# Minibinder edits against an antibiotic biosynthesis monooxygenase

The target is an antibiotic biosynthesis monooxygenase from a Rhodospirillaceae bacterium.

Target sequence: MQAAIATLTAKEGAVDDLLAVGQEMAAAVNANEPGCLSYEVFKGEEANTIVFVERYENEAATEAHRNSDHFKTIGARMGPFMAARPAVLRLSDE

Starting minibinder: MSDYMERIESVEASVELLKDEDLEEFEIFQRVAKKAAALNAQVEALKREIEEEGASEEVREKLKEVNRKLIALQSRIVDVMFGR

The two are predicted to dock like this:
């Protein structure tokens, strides 16, 4: 099992826009990625942050997520709302 | 008749201008990401209009080609954003 915790910091006033794009990503992942065990987005405790909490069956499922068209297209749409690059914590029980 | 080919070629020209930008610079990254989102919206509008109205095979093939270039740009954006 692999997991990721990705924290994204929005520009001032843009957190709701960033969250909306993140919710579109979650919907696409849940509809199209059978190897994704869970994919959720939250507002973080820190101002202007959102947090993705992701779990994948195995490395192949993690790779399928990163190679998917919806990751590329929806992911690219987050860029305009970001104040900084994401902080990503990658986790494995393997 | 529509000017689909002109619109598609305009999108292609815009993608070509952006594809070599240094996305490691965060301010450049943000500008490119914003332009790519606008171009994606234009491609999606073109797809819907062509599906409803119809277009020549040449127009359809050109849109597919340009969309692949746009997706390649979007792939670079997410690779820089999220790493590998």
């Amino acid at each position: 099992m692999q997991a990721a915790i990705a924290t994204l910091t929005a520009k001032e006033g843009a957190v709701d826009d960033l969250l909306a794009v993140g919710q579109e990503m979650a919907a696409a992942v849940n509809a199209n990625e059978p190897g994704c065990l869970s994919y959720e987005v939250f507002k973080g405790e820190e101002a202007n942050t959102i947090v993705f909490v992701e779990r994948y069956e195995n490395e192949a499922a993690t790779e399928a997520h990163r190679n998917s068209d919806h990751f590329k297209t929806i992911g690219a749409r987050m860029g305009p709302f970001m104040a900084a690059r994401p902080a990503v914590l990658r986790l494995s029980d393997e | 008749m529509s000017d689909y080919m002109e619109r598609i070629e305009s999108v292609e020209a815009s993608v070509e201008l952006l594809k070599d930008e240094d996305l490691e610079e965060f301010e450049i990254f943000q500008r490119v990401a914003k332009k790519a989102a606008a171009l994606n919206a234009q491609v999606e509008a073109l797809k819907r209009e062509i599906e409803e109205e119809g277009a020549s095979e040449e127009v359809r093939e050109k849109l597919k080609e340009v969309n692949r270039k746009l997706i390649a740009l979007q792939s670079r954006i997410v690779d820089v954003m999220f790493g590998r």

Every structure and outcome here is computed, and none is measured.

## Helix 3, helix 2 and the nearby loop

Introducing Gln74→Asn into the starting binder, the first template, greatly decreases its predicted affinity. Gln74, on binder helix 3, lies against target Thr73 and Ala76. Asn keeps both neighbours and adds target Lys72, so lost contacts do not explain the drop. Its amide, one carbon closer to the backbone, may fit this surface less well.

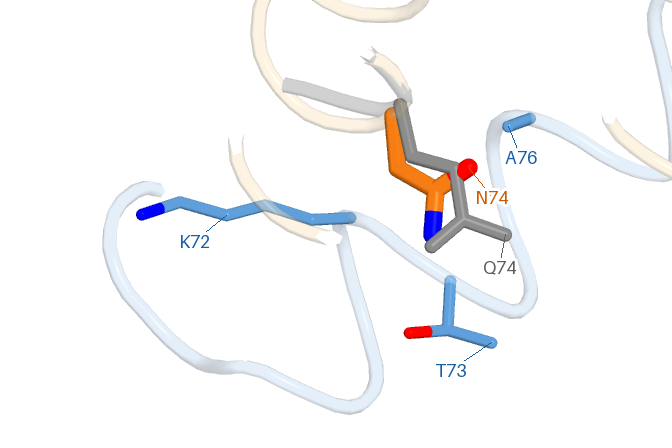
Gln74→Asn beside target Lys72, Thr73 and Ala76, with the old side chain gray, the new one orange and target residues blue. The close-ups each come from a single predicted structure, whose polar contacts are dashed; some don't hold up in repeat predictions, and the text doesn't count them.

Next to the template, the Leu23→Phe variant is predicted to bind worse. In this binder loop, Leu and Phe alike only graze target Arg85. The aromatic ring finds no new partner, and the contacts leave the penalty unexplained.

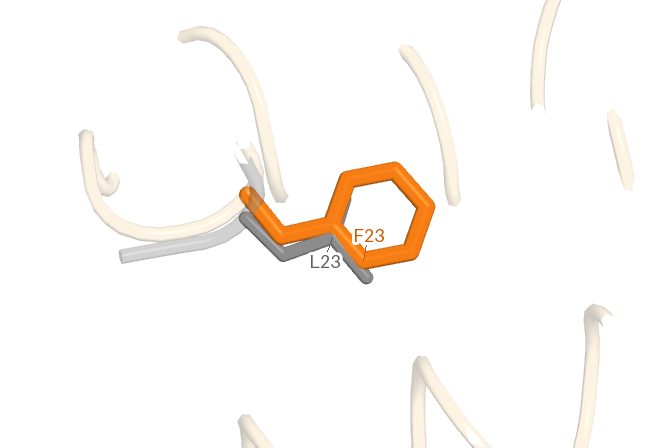
Leu23→Phe, with no target residue near enough to be drawn.

Checked in silico, Asn40→Gln looks like a wash. Asn40, on binder helix 2, has no stable contact with the target. The longer Gln just reaches target Thr73 and Arg77, probably too lightly to matter, and the template keeps Asn.

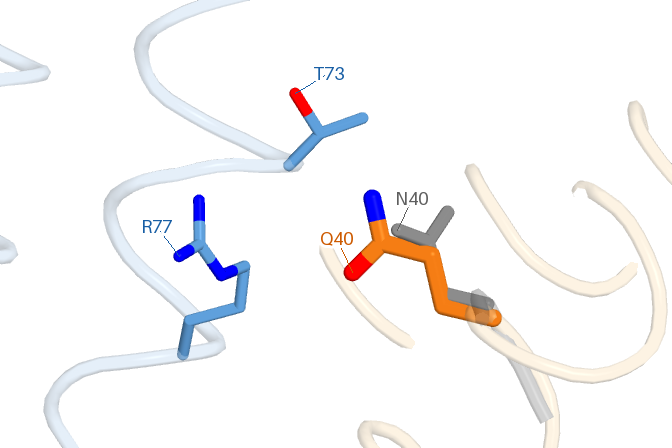
Asn40→Gln with target Thr73 and Arg77.

In the Ser75→Gly variant, predicted recognition of the target is better. Ser75, on binder helix 3, rests against target Lys72, which Gly hardly meets. Its neighbours gain, however: binder Ile71 now reaches target Asp69 and Lys72, and binder Gln74 also meets Lys72. Gly usually costs helix stability, but here removing the side chain may let the binder and target helices settle closer. Gly75 joins the template.

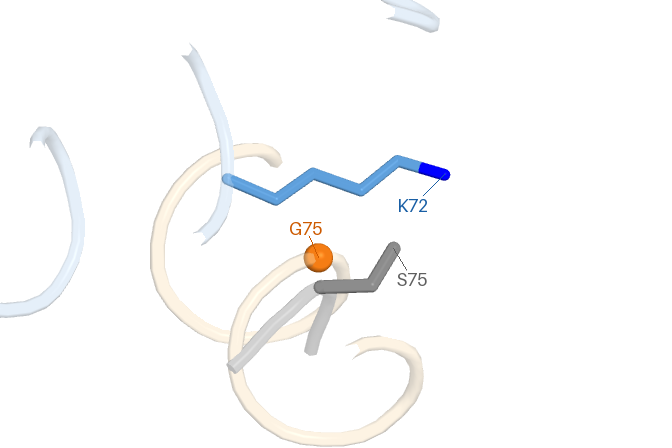
Ser75→Gly with target Lys72.

For Gln30→Leu, predicted binding is far lower. Gln30, on binder helix 2, forms a hydrogen bond to the backbone of target Met82, which a Leu side chain cannot do. Losing that bond is a plausible cause, but the variant cannot be placed reliably on the target, so its contacts are unknown.

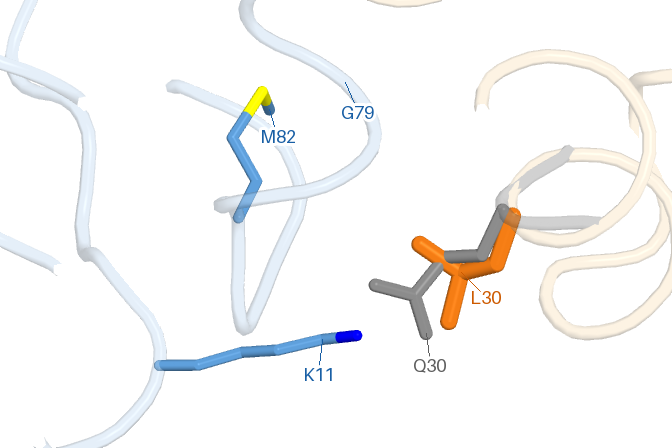
Gln30→Leu laid onto the template's pose, with target Lys11, Gly79 and Met82.

## Along helix 3

Gln74→Asn, now alongside Gly75: modelled binding deteriorates sharply versus the template. Like Gln, Asn lies against target Lys72, Thr73 and Ala76, and it even adds a hydrogen bond to Thr73. Meanwhile, binder Ile71 loses its hold on target Lys72 and Thr73. The shorter side chain may disturb how the helix is seated, at a cost the new bond does not repay.

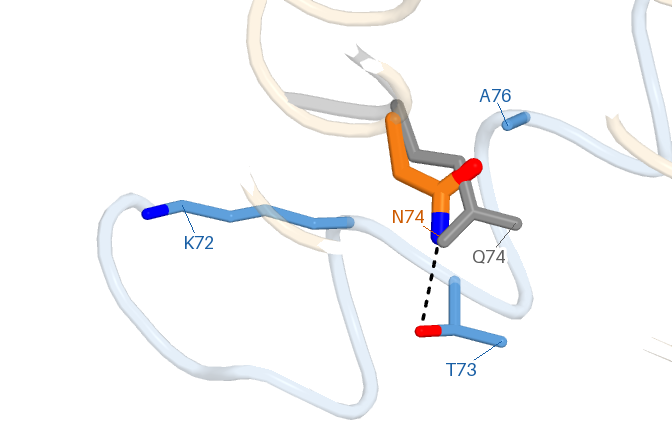
Gln74→Asn with target Lys72, Thr73 and Ala76.

Introducing Val80→Ile into the binder leaves its predicted affinity essentially unchanged. Val80, late in helix 3, only skims target Arg85, whereas Ile80 forms a hydrogen bond to it through the binder's backbone. Binder Gln30 also gains hydrogen bonds to target Lys11 and the backbone of target Gly79. Such bonds may do little more than replace bonds to water, and the template keeps Val.

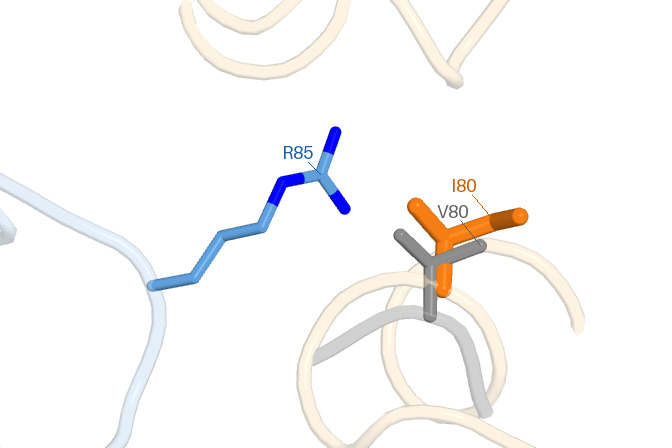
Val80→Ile with target Arg85.

Next to the template, the Ile71→Glu variant is predicted to bind far worse. Ile71, on binder helix 3, nestles against target Asp69, Lys72 and Thr73, while Glu makes no lasting contact. Although these target residues are polar, their carbon atoms offer a surface for a hydrophobic side chain. Glu probably forfeits that packing and may also be repelled by Asp69.

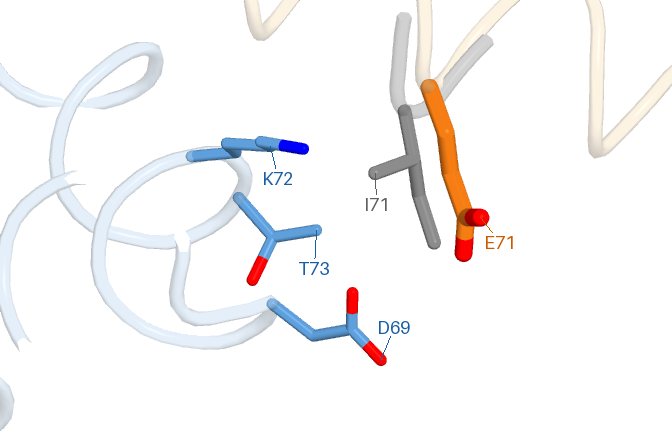
Ile71→Glu with target Asp69, Lys72 and Thr73.

Checked in silico, Arg68→Glu makes little difference. Neither residue holds a contact with the target from this part of binder helix 3, which probably explains why even a charge reversal is tolerated. Arg68 stays.

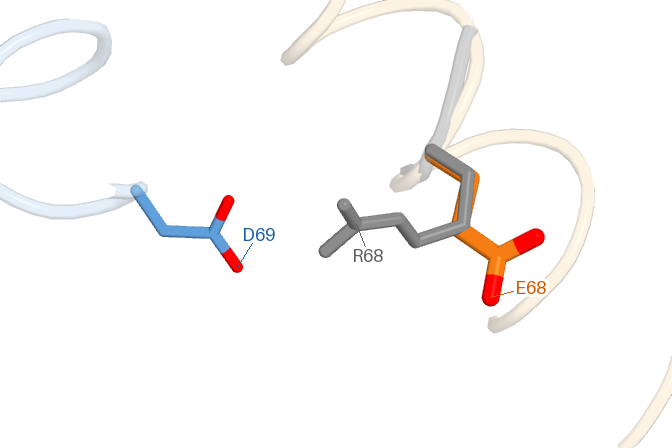
Arg68→Glu with target Asp69.

In the Phe82→Tyr variant, predicted recognition is intact. Phe82, near the end of binder helix 3, sits against target Phe71 and Pro86, and its backbone forms a hydrogen bond to target Arg90. Tyr keeps the packing and adds target Val88 but lacks the bond. The changes may offset each other, and the template retains Phe.

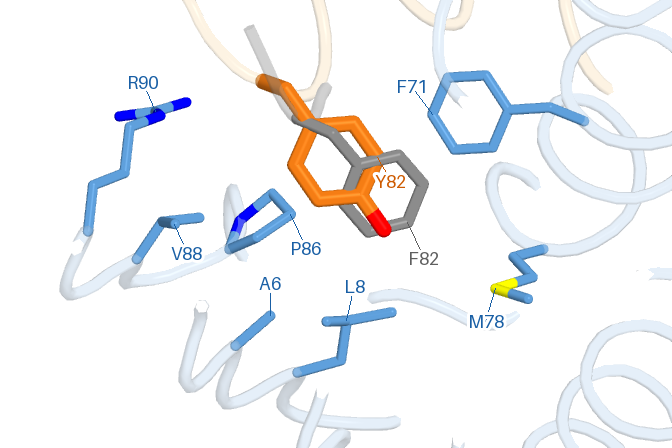
Phe82→Tyr among target residues including Phe71, Pro86, Val88 and Arg90.

## Helix 2 and the target stretch from Gly79 to Arg85

For Ala33→Leu, computed binding is much lower. Ala33, on binder helix 2, fits against target Gly79 and Pro80. Leu touches both as well, but binder Phe29 leaves Gly79 and binder Gln30 loses its hydrogen bond to the backbone of target Met82. Because Gly has no side chain, a helix can approach it closely, and Leu probably needs more room than this spot offers.

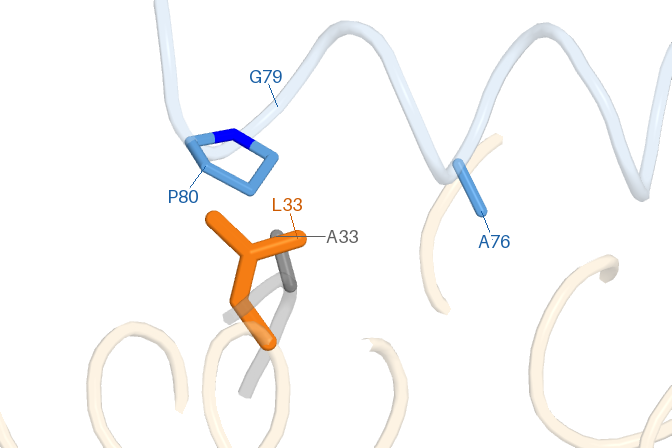
Ala33→Leu with target Ala76, Gly79 and Pro80.

Ala33→Met: predicted binding deteriorates severely versus the template. Met keeps target Gly79 but loses Pro80. The same contacts of binder Phe29 and Gln30 disappear, and binder Phe26 parts from target Ala83. A flexible, unbranched side chain also fares badly, which points to size as the problem.

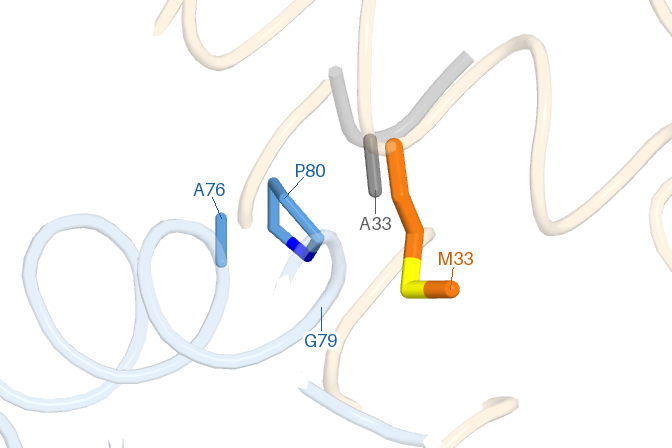
Ala33→Met with target Ala76, Gly79 and Pro80.

Introducing Phe26→Trp into the binder increases its predicted affinity. Phe26, at the start of helix 2, lies on the target loop formed by Ala83, Ala84 and Arg85. Trp keeps these contacts and extends to target Met82, so its larger ring system probably covers more of the loop. Trp26 joins Gly75 in the template.

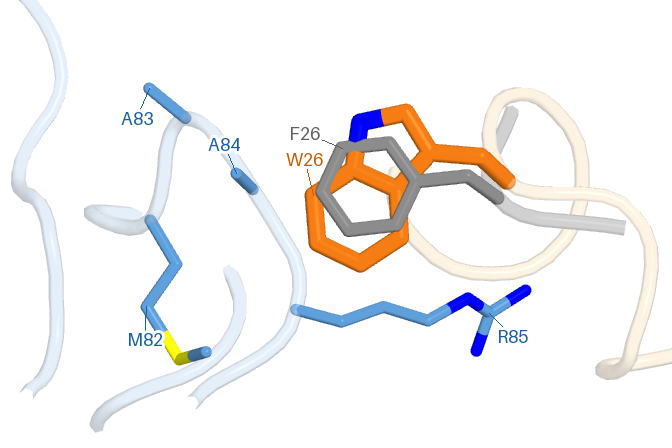
Phe26→Trp with target Met82, Ala83, Ala84 and Arg85.

## The helical faces and the loop beside target Arg85

Next to this template, the Gln74→Asn variant is predicted to bind far worse. Asn again preserves the contacts with target Lys72, Thr73 and Ala76, while binder Ile71 loses Thr73. The large penalty recurs on each template, whether or not Ile71 loses contacts, suggesting that the reach of Gln itself matters.

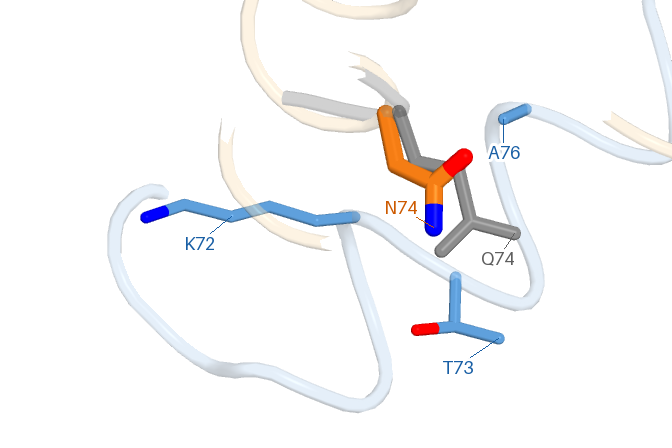
Gln74→Asn beside target Lys72, Thr73 and Ala76.

Checked in silico, Ala33→Tyr looks like a major downgrade. Tyr retains the contacts Ala makes with target Gly79 and Pro80 and adds a hydrogen bond to the Gly79 backbone. Binder Lys34, however, ends up near target Lys11, bringing positive charges together. That repulsion may contribute, though bulk is the feature Tyr shares with Leu and Met.

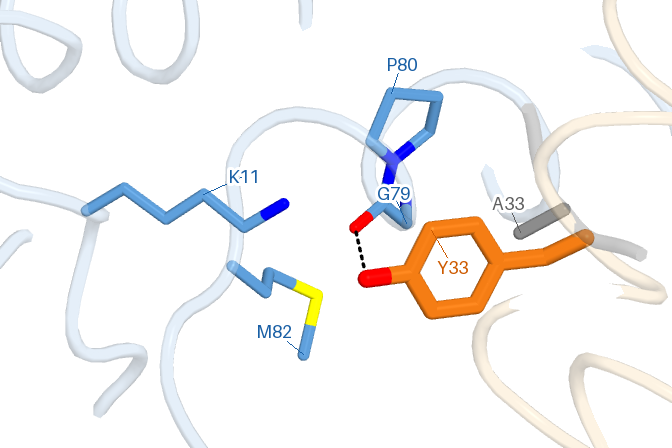
Ala33→Tyr with target Lys11, Gly79, Pro80 and Met82.

In the Ala33→Leu variant, now carrying Trp26, predicted recognition is far poorer. Leu touches target Gly79 but gives up the contact Ala has with Pro80. No losses appear elsewhere this time, which suggests that the difficulty begins with the fit at binder position 33.

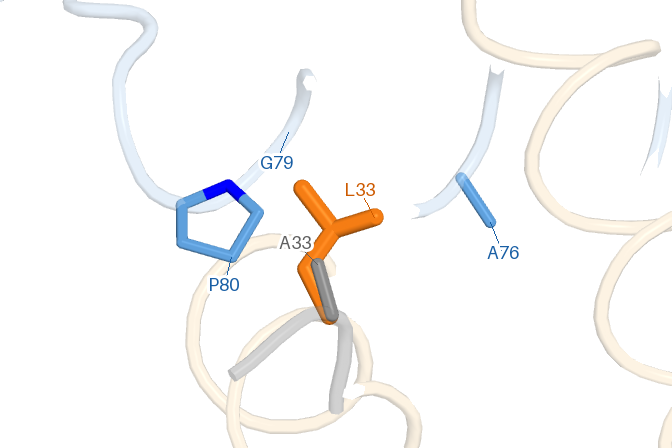
Ala33→Leu beside target Ala76, Gly79 and Pro80.

For Glu25→Asp, predicted binding is steady. Both acidic residues only brush target Arg85 from the binder loop before helix 2. Shortening the side chain while keeping its charge appears to matter little here, and Glu25 stays.

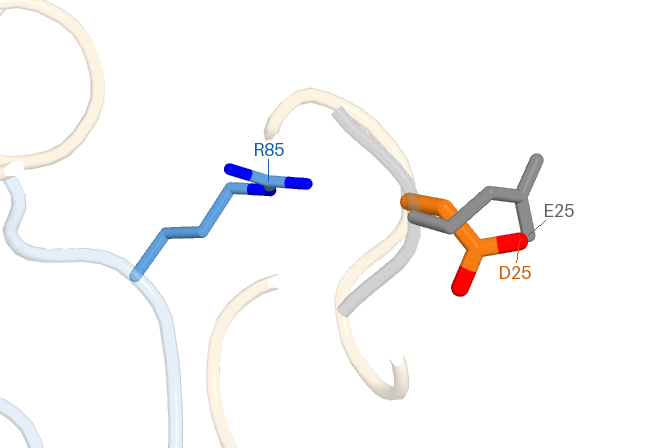
Glu25→Asp with target Arg85.

## The whole interface

The best design carries Phe26→Trp/Ser75→Gly. It is predicted to bind far better than the starting binder, and its interface is modelled with confidence.

Final sequence: MSDYMERIESVEASVELLKDEDLEEWEIFQRVAKKAAALNAQVEALKREIEEEGASEEVREKLKEVNRKLIALQGRIVDVMFGR

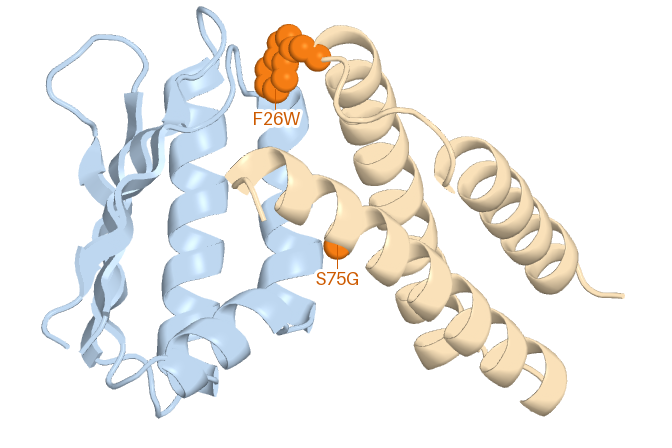
The final complex, with the target pale blue, the binder pale orange and the Phe26→Trp/Ser75→Gly sites shown as orange spheres.

The predictions favor a binder whose helix 3 lies close along target residues Asp69 to Ala76. That means hydrophobic Ile rather than Glu at binder position 71, Gln rather than the shorter Asn at 74, and Gly over Ser at 75. Either Phe or Tyr serves at binder position 82, against target Phe71 and Pro86. Binder Ile77, Val78 and Met81 add hydrophobic contacts, and binder Arg84 forms a salt bridge with target Glu63 while lying near the like charge of target Arg66, but no trial tests these positions.

On binder helix 2, the predictions favor a broad aromatic Trp at 26 to cover the target loop from Met82 to Arg85, and a small Ala at 33 opposite target Gly79 and Pro80. They also prefer Gln to Leu at binder position 30, although its hydrogen bond is not among the final model's contacts. At the binder's margins, the edits tried at 25, 40, 68 and 80 change little, and Leu is preferred to Phe at 23. The main things to avoid are bulk at 33, a negative charge at 71, a shortened amide at 74 and a hydrophobic replacement at 30. In these models, an extra hydrogen bond does not rescue a side chain that appears to fit poorly.